# Designing a minibinder against a GGDEF domain

The target is a GGDEF domain-containing protein from Pseudomonadota: MESLALHDALTGLPNRRLLFDRLELAIAHAHRNKSSIAVLYLDLDGFKQINDTLGHDAGDALLAMVANRLVSAVRQEDTVARLSGDEFVIALWEMNHTDHAGTLAAKLILALAQPYRIQGGDVSVTASIGVALYSPHGETAETLMKRADTALYEAKRKGRNGYCFAASLPERAMAHA

The starting design is a 63-residue minibinder: MKKKTFPLKVELTFEDGTTKEVTVEVSADDPDGFGAVITEQEPIRVRIPNFNPEEYKKFLEEQ

Predicted structure:
């Protein structure tokens, strides 16, 4: 029962260490098979307000329900991880087609926006998501996570309740050599 | 006679930086209508700027 080195205690999801281990395996596999993976870096819009208004027990319940919705939306071979607070990451294994990451991100935004029944009341939140693809947005787990996190920041800056793909490169760096 | 749908005003942004708003009709048992727009238009950013969770909840409850 002691898997706290690899799993988040509140949600039971993989933690940051297990996520990175799985991403490294996924990248090695995708490299050999000429396939793709996606990293979706997500946080909840307004989570601090939920804790401040309804208390930390309500916030913890919300995080557990979010975790369940995320797991229900992905395949068994995909990974859903909780890194800290309201931050989650989804690693999509071996994608076969373009737009799978975008269509999943859109599905998640709508699914997470549905009300949560918490302690006799309805609670609503939205989510923002940053998306990075192996290999146009990076070829290492660290780079993919960093690019997804930057794209998440853009999604929040541009109005939240949405997703944003990582730029293939910073626009000024997209010029030829 | 037809399934009821819920209109989502969705903001799409494309690689060239242009942005447009579209209305996407989603149903309780066919969420893929949102996905179909994304697959067809391939935006780099999507958001739902004026989402009203209480209206969406009422729609779901009426289904």
């Amino acid at each position: 029962m002691e898997s706290l080195a690899l799993h988040d205690a509140l949600t039971g999801l993989p933690n940051r260490r297990l996520l990175f281990d799985r991403l490294e395996l996924a990248i090695a596999h995708a490299h050999r098979n000429k396939s793709s993976i996606a990293v979706l870096y997500l946080d909840l819009d307004g989570f601090k307000q939920i804790n401040d208004t309804l208390g930390h027990d309500a916030g913890d319940a919300l995080l557990a329900m979010v975790a369940n919705r995320l797991v229900s939306a992905v395949r068994q071979e995909d990974t859903v991880a909780r890194l800290s607070g309201d931050e989650f990451v989804i690693a999509l294994w071996e994608m076969n087609h373009t737009d799978h990451a975008g269509t999943l991100a859109a599905k998640l935004i709508l699914a997470l926006a549905q009300p949560y029944r918490i302690q006799g009341g309805d609670v609503s939140v939205t989510a923002s998501i940053g998306v990075a693809l192996y290999s146009p947005h990076g070829e290492t787990a660290e780079t993919l996570m960093k690019r997804a996190d930057t794209a998440l920041y853009e999604a929040k800056r541009k109005g939240r309740n949405g997703y944003c793909f990582a730029a293939s490169l910073p626009e000024r760096a997209m010029a030829h050599a | 006679m037809k399934k009821k749908t819920f209109p989502l005003k969705v903001e799409l942004t494309f690689e060239d930086g242009t942005t447009k708003e579209v209305t996407v009709e989603v149903s309780a048992d066919d969420p893929d209508g949102f996905g179909a727009v994304i697959t067809e238009q391939e935006p780099i950013r999507v958001r739902i700027p004026n989402f009203n969770p209480e209206e969406y909840k009422k729609f779901l409850e009426e289904q």

The binder's third strand pairs with the edge of a target sheet, making backbone hydrogen bonds from binder I44, V46 and I48 to target F165, Y163 and N161. Beside this pairing, the binder's first helix lies against the target helix bearing G102 and A106. Its second helix reaches target L110, Q114, P115 and D122.

Every structure and every effect on binding described here comes from computation, not experiment. Each mutant is made from and compared with the current lead, initially the starting design.

## I44V/Y56L/K57I

With I44V/Y56L/K57I, the modelled interface deteriorates sharply. In the lead, binder Y56 rests against target L110 and Q114, while K57 lies on target P115 and forms a salt bridge with D122. The substitutions remove an aromatic ring and a charge from the second helix and shorten a strand side chain. The mutant cannot be placed reliably on the target, and the three effects cannot be separated.

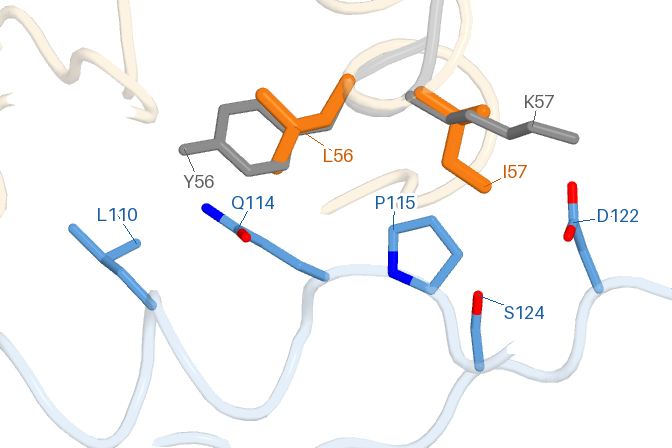
Binder K57I and Y56L near target L110, Q114, P115 and D122, with old side chains gray, new ones orange and target residues blue. Throughout, dashed lines are the polar contacts of just the one model drawn; the text goes by what most predictions agree on, which may be fewer bonds.

## I38Q/I44Y/I48W

The I38Q/I44Y/I48W mutant ranks far worse. Binder I38 normally sits against target G102 and Y163, and I44 and I48 flank the strand pairing. A polar amide may suit the first site poorly, and large rings may crowd the other two. These remain guesses, since no dependable binding mode emerges.

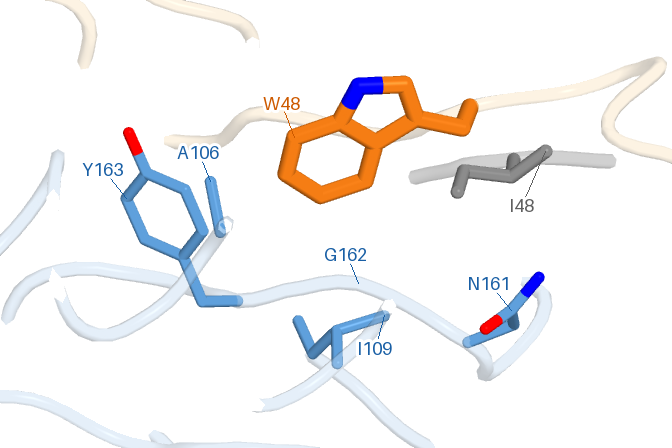
Binder I48W beside target A106, I109, N161, G162 and Y163.

## I38T/E42R/Y56A

Predicted binding is greatly reduced by I38T/E42R/Y56A. Binder I38 and Y56 both give way to smaller residues, leaving less surface to cover their target patches, around Y163 and L110 respectively. E42R reverses the charge of a loop residue with no persistent contact. The mutant's placement is too uncertain to assign blame.

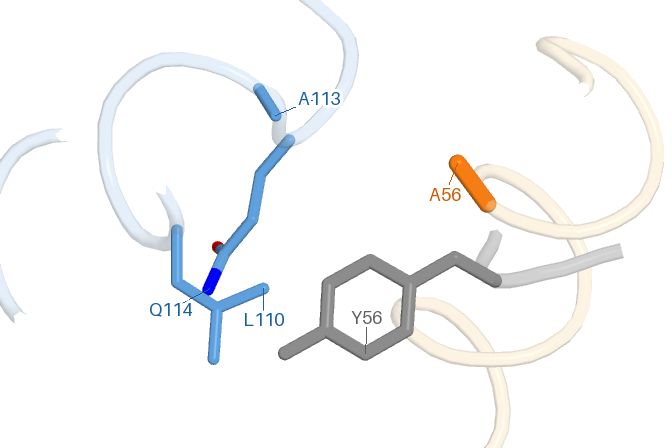
Binder Y56A, overlaid on the earlier design's pose, near target L110, A113 and Q114.

## Y56D

Y56D alone is expected to give a much weaker binder. The tyrosine's contacts with target L110 and Q114 vanish, aspartate finds no lasting partner, and binder L60 also leaves Q114. A short, charged side chain is probably a poor cover for this largely nonpolar patch. Loss of the ring may also have contributed in the earlier Y56L and Y56A combinations.

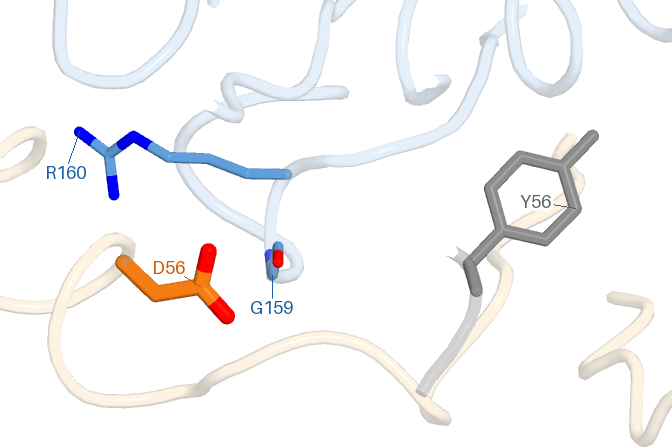
Binder Y56D, with the old binder overlaid on the new pose, near target G159 and R160.

## F6L/I44V/R45A

F6L/I44V/R45A ranks better and becomes the current lead. Binder R45 lay against target C164 and K158, bringing like charges together. Alanine keeps the C164 contact without that repulsion. V44 retains the backbone bond to target F165, and position 6 has no consistent contact before or after.

Elsewhere, binder T39 gains a hydrogen bond to target D99, I38 reaches T103, and Y56 trades packing on L110 for a hydrogen bond to its backbone. Binder L8 and R47 lose their packing on L110 and G159, respectively. Charge relief is a plausible explanation, but no substitution is tested alone.

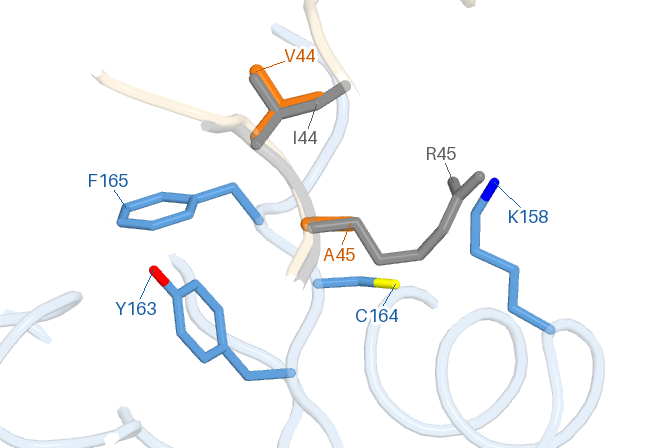
Binder R45A and I44V alongside target K158, Y163, C164 and F165.

## V44L

V44L leaves predicted binding essentially unchanged, so valine stays. Leucine preserves the backbone hydrogen bond to target F165 and adds side-chain contact with it. The extra contact brings no evident benefit, suggesting that this position contributes mainly through its main chain.

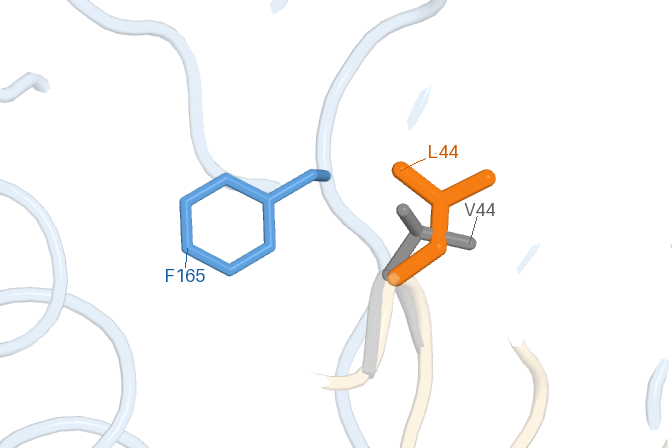
Binder V44L next to target F165.

## A28S

The A28S mutant ranks about level with the lead and is not kept. Neither alanine nor serine in this binder loop maintains contact with the target, so the added hydroxyl has no partner there.

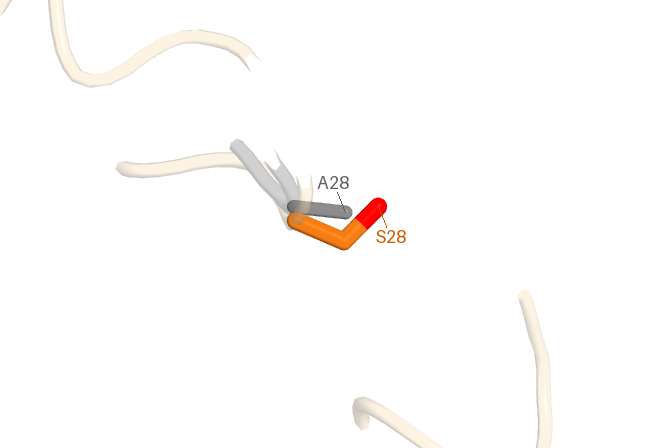
Binder A28S, with no target residue near enough to draw.

## E42K

With E42K, the modelled interaction gets stronger, and this mutant takes over as the current lead. The glutamate in this binder loop had no regular contact, whereas lysine just grazes target D99. Replacing a negative charge with a positive one near an aspartate should be favorable, even without a salt bridge.

The first helix also changes partners. Binder D32 forms a salt bridge with target K107, T39 moves its hydrogen bond from D99 to T103, and I38 stops packing against G102 and T103. The gain may therefore be partly indirect. The earlier E42R mutant also had a positive charge here, but its loss of I38 and Y56 could have masked any benefit.

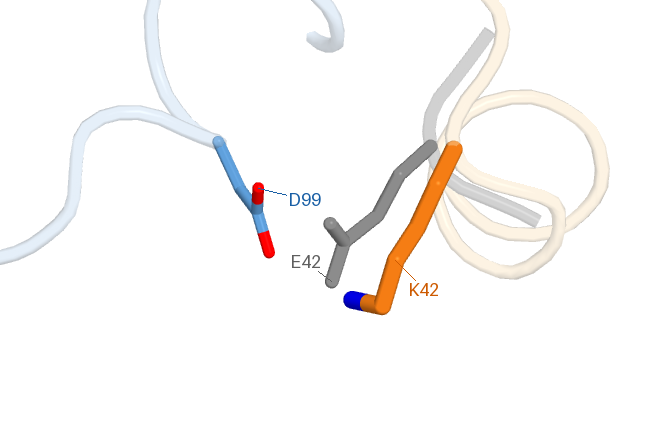
Binder E42K near target D99.

## E40Q

Predicted binding is about the same with E40Q, which is not adopted. This residue in the binder's first helix has no sustained target contact as either acid or amide. Removing negative charge evidently does not help everywhere in this region.

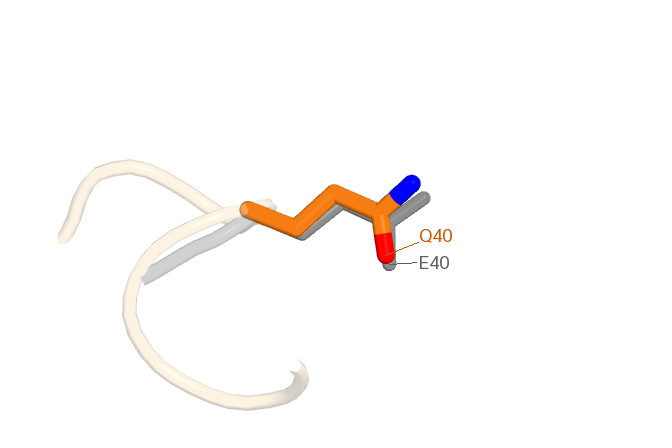
Binder E40Q, with no target residue within drawing range.

## I38S

The modelled interface deteriorates with I38S. Binder I38 only brushes target A106 and Y163 in the lead, but serine loses even that, and the neighboring T39 loses its hydrogen bond to T103. The isoleucine's nonpolar bulk may help seat the first helix, a reading consistent with the earlier combinations containing I38Q and I38T.

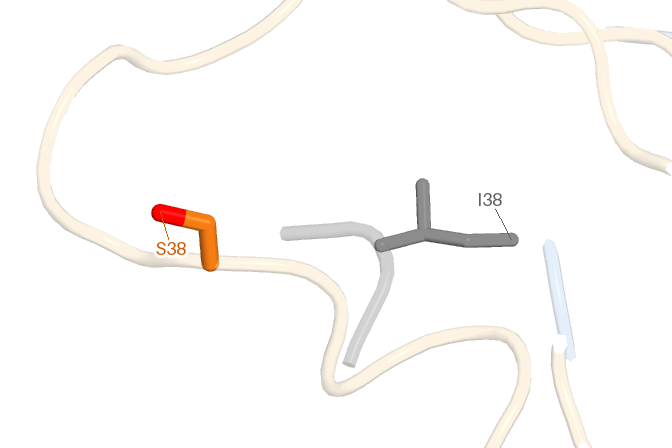
Binder I38S, with the old binder overlaid on the new pose and no target residue close enough to show.

## G35L

G35L is expected to be a far weaker binder. Glycine in the binder's first helix lightly touches target T103 and A106, while leucine presses against A106 and K107. That new contact comes with the loss of the D32 salt bridge to target K107, F34 packing on A106, and the Y56 hydrogen bond to L110. Leucine probably acts as a wedge where the helices need to approach closely.

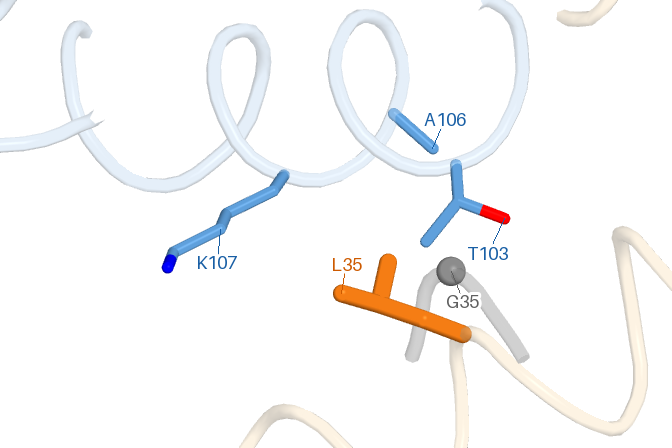
Binder G35L facing target T103, A106 and K107.

## T18S

T18S makes no appreciable difference to the ranking, and the lead stands. The substitution removes a methyl group from the binder's second strand, at a position where neither residue engages the target.

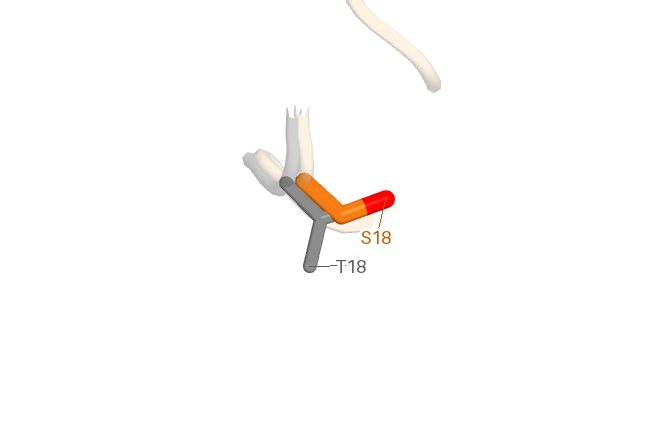
Binder T18S, with no target residue near enough to appear.

## V44I/A45R/R47F

The modelled interaction gets weaker with V44I/A45R/R47F. Binder I44 keeps the backbone bond to target F165, and R45 again puts positive charge beside K158. F47 spreads over target A155, K158, R160, G162 and C164, but cannot make the arginine's hydrogen bond to the K158 backbone.

Binder P31 and I38 gain packing, while the D32 salt bridge, the T39 hydrogen bond and one bond from I48 to target N161 disappear. Broader packing seems not to compensate for lost polar bonds and renewed repulsion, although the individual costs are unknown.

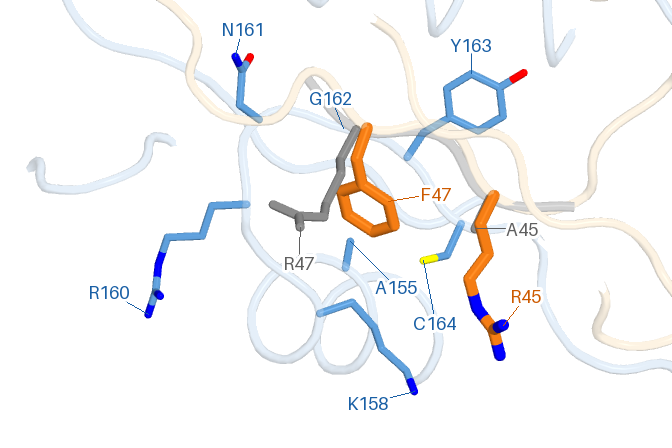
Binder R47F and A45R near target A155, K158, R160, G162 and C164.

## T39V

With T39V, the modelled interface is about as good as before, and threonine is retained. Valine gives up the hydrogen bond to target T103 and instead nestles against D99, G102 and T103. The two side chains have similar shapes, so packing may stand in for the bond at this position in the first helix.

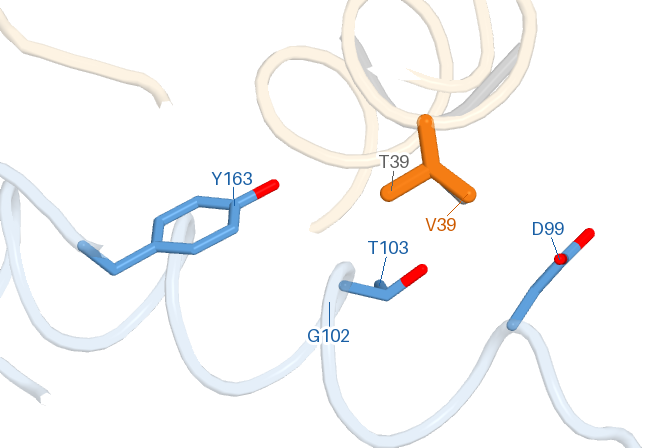
Binder T39V against target D99, G102, T103 and Y163.

## P43F/F51Q/P53T

P43F/F51Q/P53T ranks much worse. Binder F51 had covered target A113 and T126, and glutamine holds neither contact. Position 43 still only skims target Y163 and F165, while the faint contact at position 53 moves from S124 to A113 and N161.

The binder shifts as a whole: L8 and I48 replace V26 against target L110, R47 meets G159, and T39 and Y56 lose their hydrogen bonds. Losing the F51 ring is a likely contributor, but replacing two prolines could also alter the backbone.

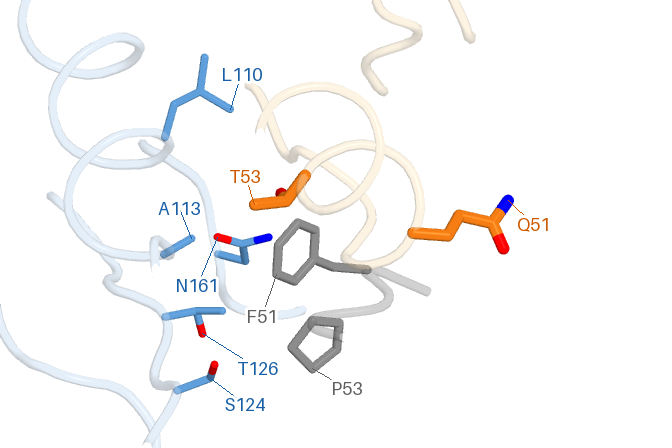
Binder F51Q and P53T near target L110, A113, S124, T126 and N161.

## A45Y/P53Q/L60Q

Predicted binding is strongly reduced by A45Y/P53Q/L60Q. Binder Y45 touches target K158 as well as C164, Q53 sits more firmly on S124 than proline did, and Q60 keeps the leucine's contact with Q114. Binder P31 and I38 gain packing, but D32 loses its salt bridge to K107. These contacts do not readily explain so large a drop. Bulk at position 45 is one possible cause among the three substitutions.

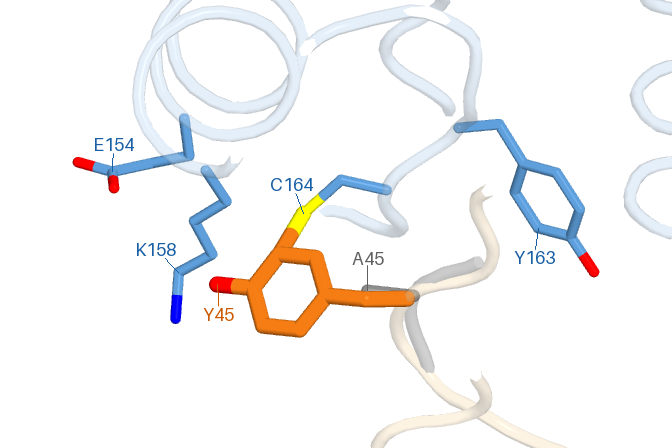
Binder A45Y beside target E154, K158, Y163 and C164.

## K4E

K4E has no notable effect on predicted binding and is not carried forward. This loop residue near the binder's N-terminus makes no stable target contact with either charge.

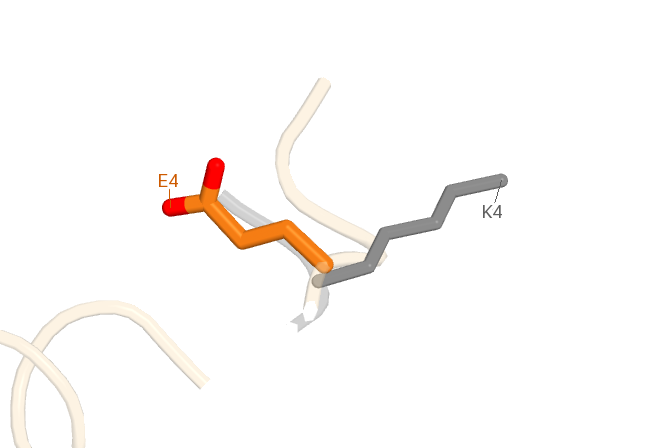
Binder K4E, with no target residue close enough to draw.

## The final design

The best design carries F6L/E42K/I44V/R45A. It ranks far better than the start, and its interface is predicted with confidence.

Its sequence is: MKKKTLPLKVELTFEDGTTKEVTVEVSADDPDGFGAVITEQKPVAVRIPNFNPEEYKKFLEEQ

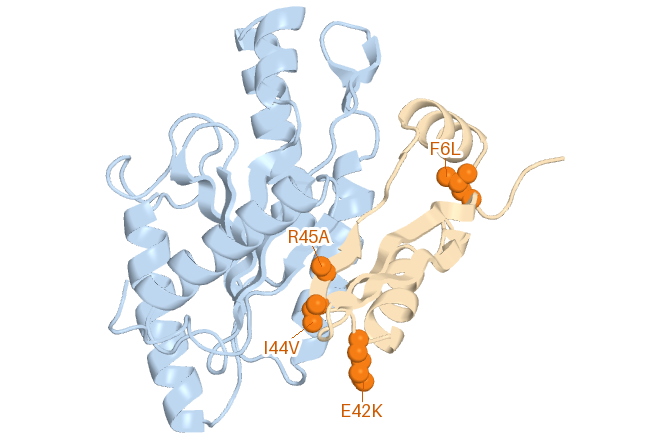
The final complex, with the target pale blue, the binder pale orange and side chains that differ from the start as orange spheres.

## What this target wants from a binder

The predictions favor a strand that pairs through binder positions 44, 46 and 48 with target F165, Y163 and N161. Valine and leucine serve equally at 44. The best design has a small, uncharged residue at 45, near target K158, and an arginine at 47 that bonds to the K158 backbone, though both are tested only in combinations.

Against the target helix, the models prefer glycine at binder position 35 and nonpolar bulk at 38, and accept threonine or valine at 39. Lysine does better than glutamate at 42, near target D99. Binder V26, F34, F51, Y56 and L60 cover the patch formed by target A106, L110, A113, Q114 and T126, with the clearest evidence supporting the tyrosine at 56. Salt bridges from binder D32 to target K107 and from binder K57 to target D122 complete the modelled interface.

The computed outcomes argue against bulk at 35, a small polar residue at 38, an acid at 56 and, less certainly, a positive or large side chain at 45. They also caution against pursuing extra packing at the expense of the contacts that already seat the binder.